Engineer: The target is a ubiquitin-like domain-containing protein from the Parcubacteria group, possibly just one domain of it: MNEEDMRKMAEDMSKISGVPKPVFLKIQYDGELQKITGKAEHSMFISEGATFSYLLHNIFIEYPEIAKRYSPGTLGFCIDGVPPKMHTPLFAGDTIIFSVPFHYSPE

The starting nanobody, numbered sequentially, is: QVQLVESGGGLVQAGGSLRLSCAASGITLSSTINGWYRQAPGKERELVAGISGSRGNTYYADSVKGRFTISRDNAKNTVYLQMNSLKPEDTAVYYCAALLLSIFPAAYWGQGTQVTVSS

The predicted pose of the binder on its target:
């Protein structure tokens, strides 16, 4: 399947009332998260106007093991080099990087 | 595996009617956005009718509005295109399409069915 063909179909079908225009994002995972996702990256459609919290919610629905193993405070997020807030709007072409920061445990 | 299989195409006189069917397997069509595309020789493929997955909202290209009706039977996992008042310019290969919008989006096409409208 060709990503460009899928993007064109999504744009065509946004002509249907109630189907929002697609926002096409790239999601990237660090090595630890890849153990759960099985992917270094993937593309994602999201509705125009969606915020980072909506994206995060959908990632946790798809990969519940991430939410089980890592509290929200232990995950790192980055959009174009900047950490997002929950209300940060998402735009077409954004790359969102998910990571697990090194956790220091005193012994 | 996902399959979309179109049927109902054929030769019809101008002013006539045809009903296209697209039977799906491997996916539930009501969880996708469905559409009918057509491609005439030397032209690009165009969306002529679409139906949303949850609410069943519809779209029609201006060239077919009032003449074509898209519908879906969820129990049969089948989407239809009723084509009335056919014109020679409706002659094309008609393709069923399904778009799954999720964190892992996917698009599926049927093999197409020929519709030929004679004057």
């Amino acid at each position: 399947m060709n990503e460009e063909d899928m993007r064109k179909m999504a744009e065509d079908m946004s002509k249907i009332s109630g189907v929002p225009k697609p926002v096409f994002l790239k999601i990237q995972y660090d090595g630890e998260l890849q153990k759960i996702t099985g992917k270094a990256e993937h593309s994602m459609f999201i509705s125009e106007g969606a915020t980072f919290s909506y994206l995060l919610h959908n990632i946790f629905i798809e990969y519940p093991e991430i939410a089980k193993r890592y509290s929200p405070g232990t995950l790192g997020f980055c959009i174009d080099g900047v950490p997002p807030k929950m209300h940060t709007p998402l735009f077409a072409g954004d790359t969102i990087i998910f990571s697990v920061p090194f956790h220091y445990s005193p012994e | 595996q996902v399959q979309l299989v179109e049927s109902g195409g054929g030769l019809v006189q101008a002013g006539g009617s045809l009903r296209l069917s697209c039977a799906a397997s491997g996916i539930t069509l009501s969880s996708t956005i469905n559409g009918w595309y057509r491609q005439a020789p030397g032209k690009e493929r165009e969306l002529v009718a679409g139906i949303s997955g949850s609410r069943g909202n519809t779209y029609y290209a201006d060239s077919v509005k009032g003449r074509f009706t898209i519908s879906r039977d969820n129990a049969k996992n089948t989407v239809y295109l009723q084509m009335n008042s056919l014109k020679p310019e409706d002659t094309a290969v008609y393709y069923c399409a399904a778009l799954l919008l999720s964190i892992f989006p996917a698009a599926y096409w049927g093999q197409g069915t020929q519709v030929t409208v004679s004057s």

Where do they meet?

Analyst: The site spans the target's helical Met6, Met9, Asp12 and Met13, the loop after them, a strand from His42 to Phe45, and helical Ile59 and Glu62. All structures and binding outcomes here are computed, with nothing measured in an assay. Each mutant is compared with the reference, the best design so far.

Engineer: Do Ile33→Gln, Ile103→Val, Phe104→Pro and Pro105→Thr make a better binder?

Analyst: No, it's predicted to be about the same. In CDR1, Gln33 loses the target's Val19. In CDR3, Val103 keeps its predecessor's contacts, Pro104 retains only the target's His42, and Thr105 hydrogen-bonds to its Phe45 backbone. Losses and gains may cancel. The start remains the reference.

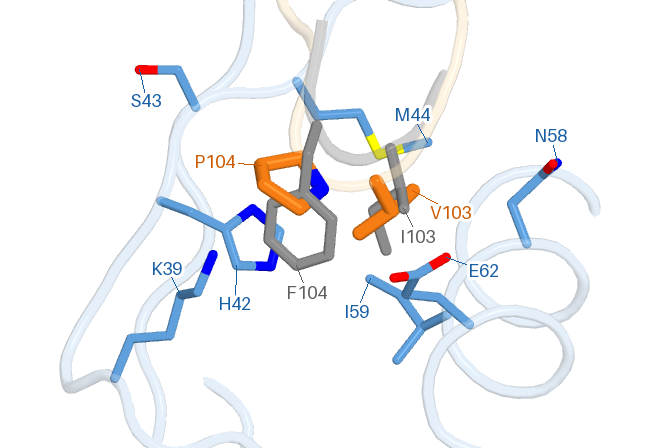
Ile103→Val and Phe104→Pro near the target's His42, Met44 and Glu62, with old side chains gray, new ones orange and target residues blue. Here and below, any dashes link polar atoms that lie close in one sampled model; the text follows the consensus of the predictions, so the two can differ.

Engineer: Would Ala97→Leu with Phe104→Tyr be a gain or a loss?

Analyst: A large predicted loss, with no reliable binding arrangement. Ala97 lies against the target's Met9, and Phe104 against its Lys39, His42, Glu62 and Tyr63. Both grow, but neither can be blamed alone.

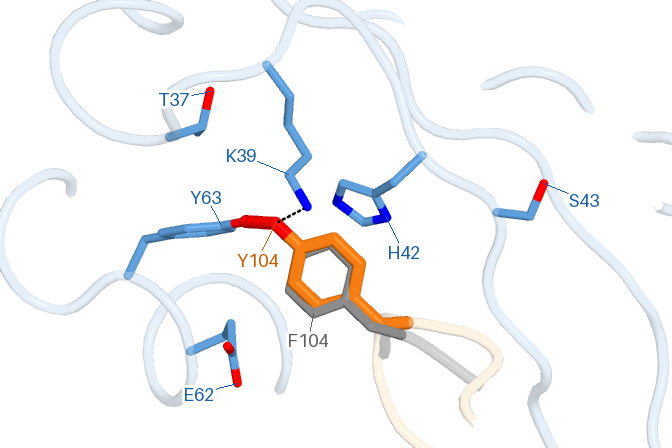
Phe104→Tyr beside the target's Lys39, His42, Glu62 and Tyr63.

Engineer: Which way do Gly35→Leu and Ala97→Leu push binding?

Analyst: Sharply downward, in the prediction, and the model cannot place the nanobody confidently. Both small residues face the target's Met9–Met13 helix, where two leucines may not fit.

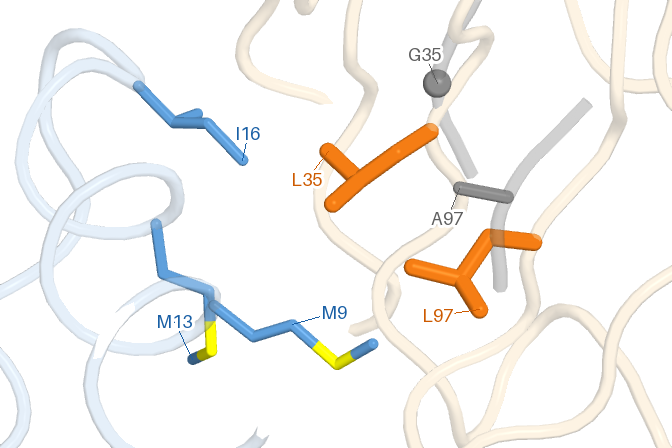
Gly35→Leu and Ala97→Leu near the target's Met9, Met13 and Ile16.

Engineer: Do Tyr59→Asp, Phe104→Leu, Pro105→Ile and Ala107→Pro improve it?

Analyst: No, predicted binding is far worse, with no trustworthy pose. CDR2's Tyr59 rests on the target's Lys15 and Ile16. Losing that ring could cost packing, while relocating a proline could reshape CDR3.

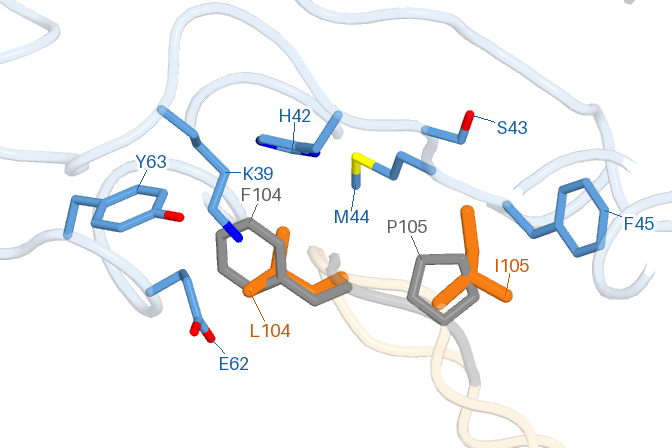
Phe104→Leu and Pro105→Ile near the target's His42, Phe45 and Glu62.

Engineer: Are Ser102→Gly and Phe104→Arg a gain or a loss?

Analyst: A predicted gain, and this becomes the reference. Ser102 only grazes the target's Phe45, whereas Gly102 forms a backbone-to-backbone hydrogen bond with it. Arg104 trades broad aromatic packing for a salt bridge to the target's Glu62. Glycine's flexibility and the paired charges could both contribute.

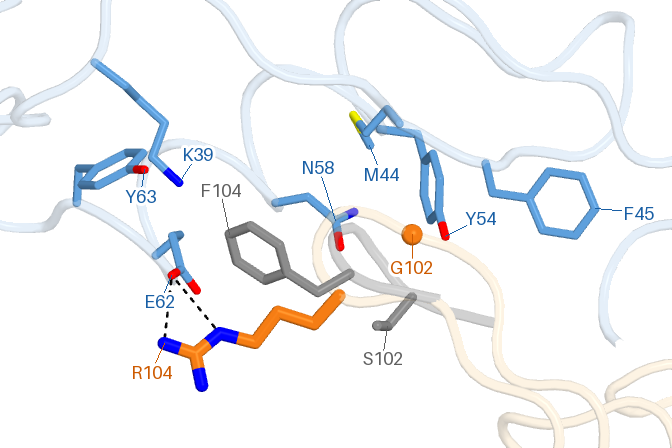
Ser102→Gly and Phe104→Arg near the target's Phe45 and Glu62.

Engineer: Where do Leu99→Asn and Tyr108→His take binding?

Analyst: Far downward, as modelled, and the nanobody shifts. CDR3's Leu99 covers the target's Met6, Met9, Ala10 and Phe45, while Asn99 reaches only Met9 and Met13. Tyr108 has little contact to lose, so I suspect the polar amide on this hydrophobic patch.

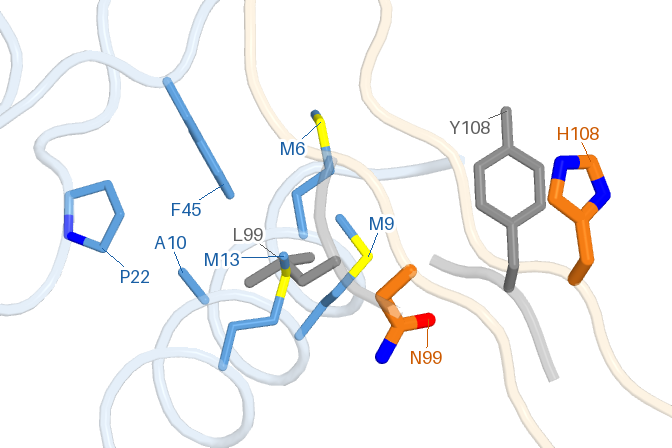
Leu99→Asn and Tyr108→His near the target's Met6, Met9, Ala10 and Phe45.

Engineer: Do Ala97→Ile and Ala107→Tyr make it better?

Analyst: No, the prediction is about level, so the reference stays. Ile97 packs against the target's Met13 instead of Met9, and Tyr107 adds a hydrogen bond to its Asp5. Position 97 can evidently hold some larger side chains.

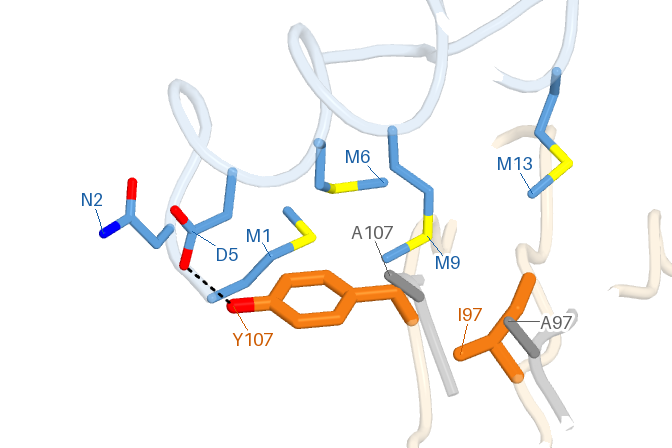
Ala97→Ile and Ala107→Tyr near the target's Asp5, Met6, Met9 and Met13.

Engineer: Would Ile33→Gln, Leu100→Arg, Gly102→Ser and Ala107→Val be a gain or a loss?

Analyst: A predicted loss. Val107 loses the target's Asp5, Arg100 finds no lasting partner, and the nanobody's Arg104 nears the target's Lys39, possibly repelling it. Gln33 still touches the target's Met13, and Ser102 keeps the backbone bond, which therefore doesn't require glycine.

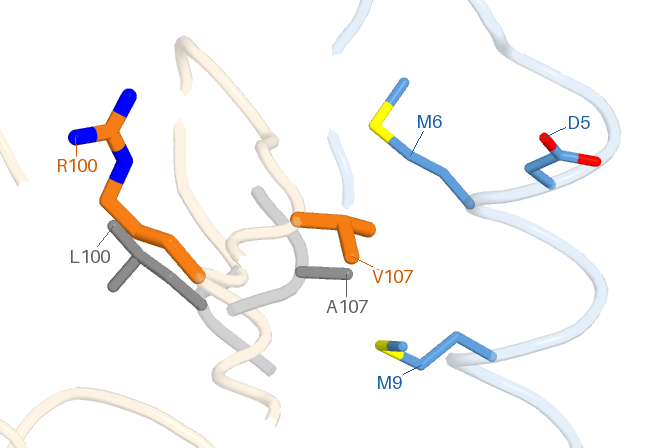
Ala107→Val and Leu100→Arg with the target's Asp5, Met6 and Met9.

Engineer: In which direction do Gly35→Val, Tyr59→Phe, Leu99→Ser and Arg104→Phe push binding?

Analyst: Steeply downward, by the prediction, with no dependable pose. The mutant removes both Leu99's hydrophobic side chain and the arginine that pairs with the target's Glu62, and adds bulk near its Met13. Any of these could matter.

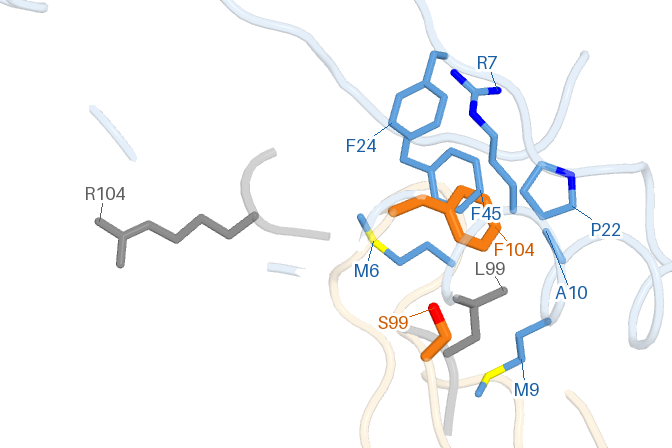
Leu99→Ser and Arg104→Phe, overlaid on the reference's pose, with the target's Met6, Met9 and Phe45.

Engineer: Do Gly50→Arg and Leu101→Phe give a better binder?

Analyst: No, a much worse one is predicted, without a convincing placement. CDR2's Gly50 lies near the target's Ile16, and CDR3's Leu101 against its Pro22 and Phe45. Either enlargement might crowd the interface.

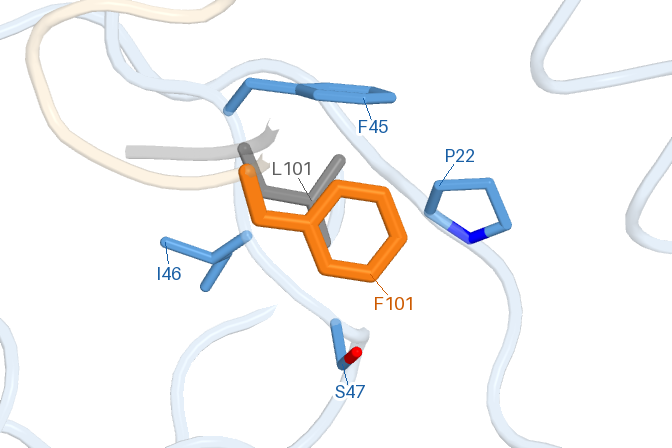
Leu101→Phe beside the target's Pro22 and Phe45.

Engineer: Are Arg55→Ser and Ala107→Gln a gain or a loss?

Analyst: A predicted gain, making this the reference. CDR2's Arg55 only brushes the target's Gly18, and serine makes no stable contact. Gln107 meets the target's Asp5, Met6 and Met9, as alanine does. The contacts don't explain the improvement.

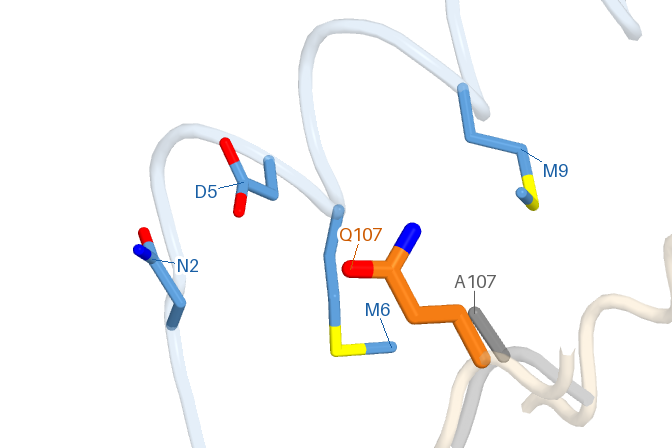
Ala107→Gln beside the target's Asp5, Met6 and Met9.

Engineer: Which way do Asn34→Leu, Ile51→Leu, Ser55→Arg and Ala106→Gly move binding?

Analyst: Upward, in the prediction, and all four carry forward. The restored Arg55 now hydrogen-bonds to the target's Gly18 backbone. The other three stay marginal to the interface, but the nanobody's Ile33 gains the target's Pro22, and its Tyr37 and Ala97 gain Met9. Since arginine's removal also accompanies a gain, its value may depend on context.

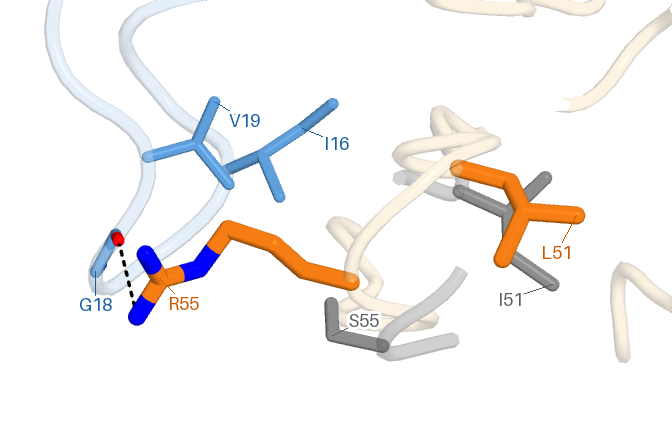
Ser55→Arg and Ile51→Leu near the target's Ile16, Gly18 and Val19.

Engineer: Do Ile103→Met and Gln107→Leu improve the binder?

Analyst: No, it's predicted to be worse. Met103 keeps the target's His42, Met44, Ile59 and Glu62 and adds Asn58. In this reference, Gln107 hydrogen-bonds to the target's Asp5 backbone. Leucine's side chain cannot, which may explain the decline.

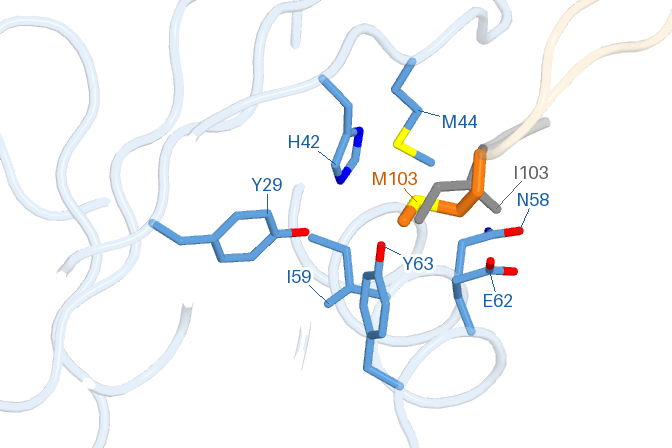
Ile103→Met among the target's His42, Met44, Asn58, Ile59 and Glu62.

Engineer: Would Leu34→Trp with Tyr59→Ile be a gain or a loss?

Analyst: A predicted loss, though the contact partners don't show why. Trp34 still only skims the target's Met13, and the new isoleucine still touches its Lys15 and Ile16, perhaps covering them less well than a ring.

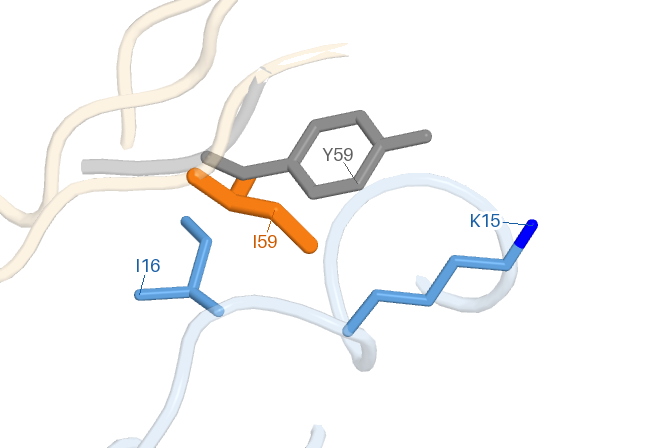
Tyr59→Ile against the target's Lys15 and Ile16.

Engineer: Where do Ile33→Met, Thr58→Tyr, Leu100→Val and Gly102→Arg send binding?

Analyst: Far downward, as computed. Met33 preserves its predecessor's contacts, and positions 58 and 100 remain peripheral. Arg102 loses the backbone bond to the target's Phe45, and Arg55 its bond to the target's Gly18. A disturbed CDR3 is one plausible cause.

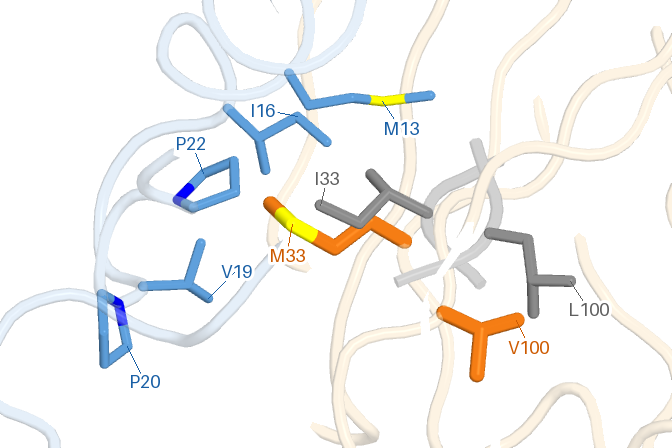
Ile33→Met and Leu100→Val with the target's Met13, Val19 and Pro22.

Engineer: Do Leu34→Val, Arg55→His, Ala97→Arg and Ile103→Ala make a better binder?

Analyst: No, a far worse one is predicted, and the pose moves. Arg97 forms a salt bridge with the target's Asp12, and Val34 brushes its Ile16. But His55 loses the target's Gly18, and Ala103 keeps only Glu62. The new charge pair apparently cannot repay those losses.

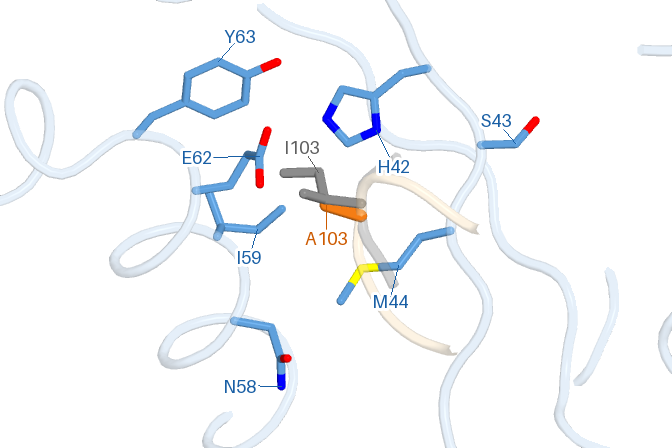
Ile103→Ala near the target's His42, Met44, Ile59 and Glu62.

Engineer: Which design comes out best?

Analyst: The one carrying Asn34→Leu, Ile51→Leu, Ser102→Gly, Phe104→Arg, Ala106→Gly and Ala107→Gln, predicted to bind far better than the start, with a confidently modelled interface: QVQLVESGGGLVQAGGSLRLSCAASGITLSSTILGWYRQAPGKERELVAGLSGSRGNTYYADSVKGRFTISRDNAKNTVYLQMNSLKPEDTAVYYCAALLLGIRPGQYWGQGTQVTVSS

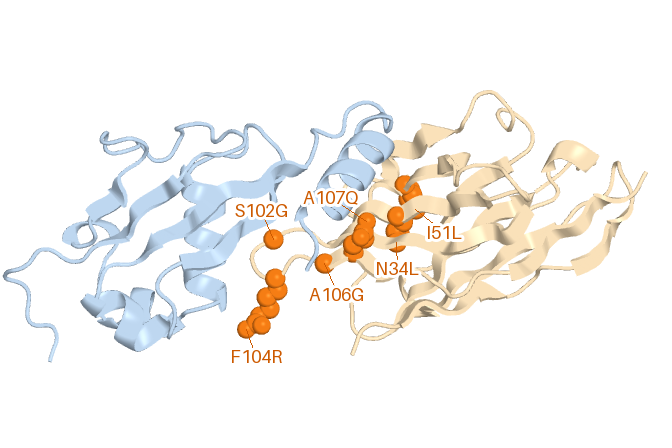
The final complex, with the target pale blue, the nanobody pale orange and side chains differing from the start as orange spheres.

Engineer: What does this target want from a binder?

Analyst: The predictions favor a hydrophobic center: Leu99 on the target's methionine-rich helix, Leu101 against its Pro22 and Phe45, and a branched aliphatic residue at 103 against its Met44 and Ile59. The nanobody's Tyr59 covers the target's Lys15 and Ile16.

Around that, they favor polar partners: Arg104 for the target's Glu62, Gln107 for its Asp5 backbone, framework Tyr37 for its Asp12, Arg55 and Asn57 for its loop backbone, and a small residue at 102 whose backbone pairs with its Phe45.

They disfavor polar residues at 99, bulk at 35, 50 or 102, leucine or arginine at 97, and alanine at 103. Every mutant combines changes, so these single-position preferences remain inferences.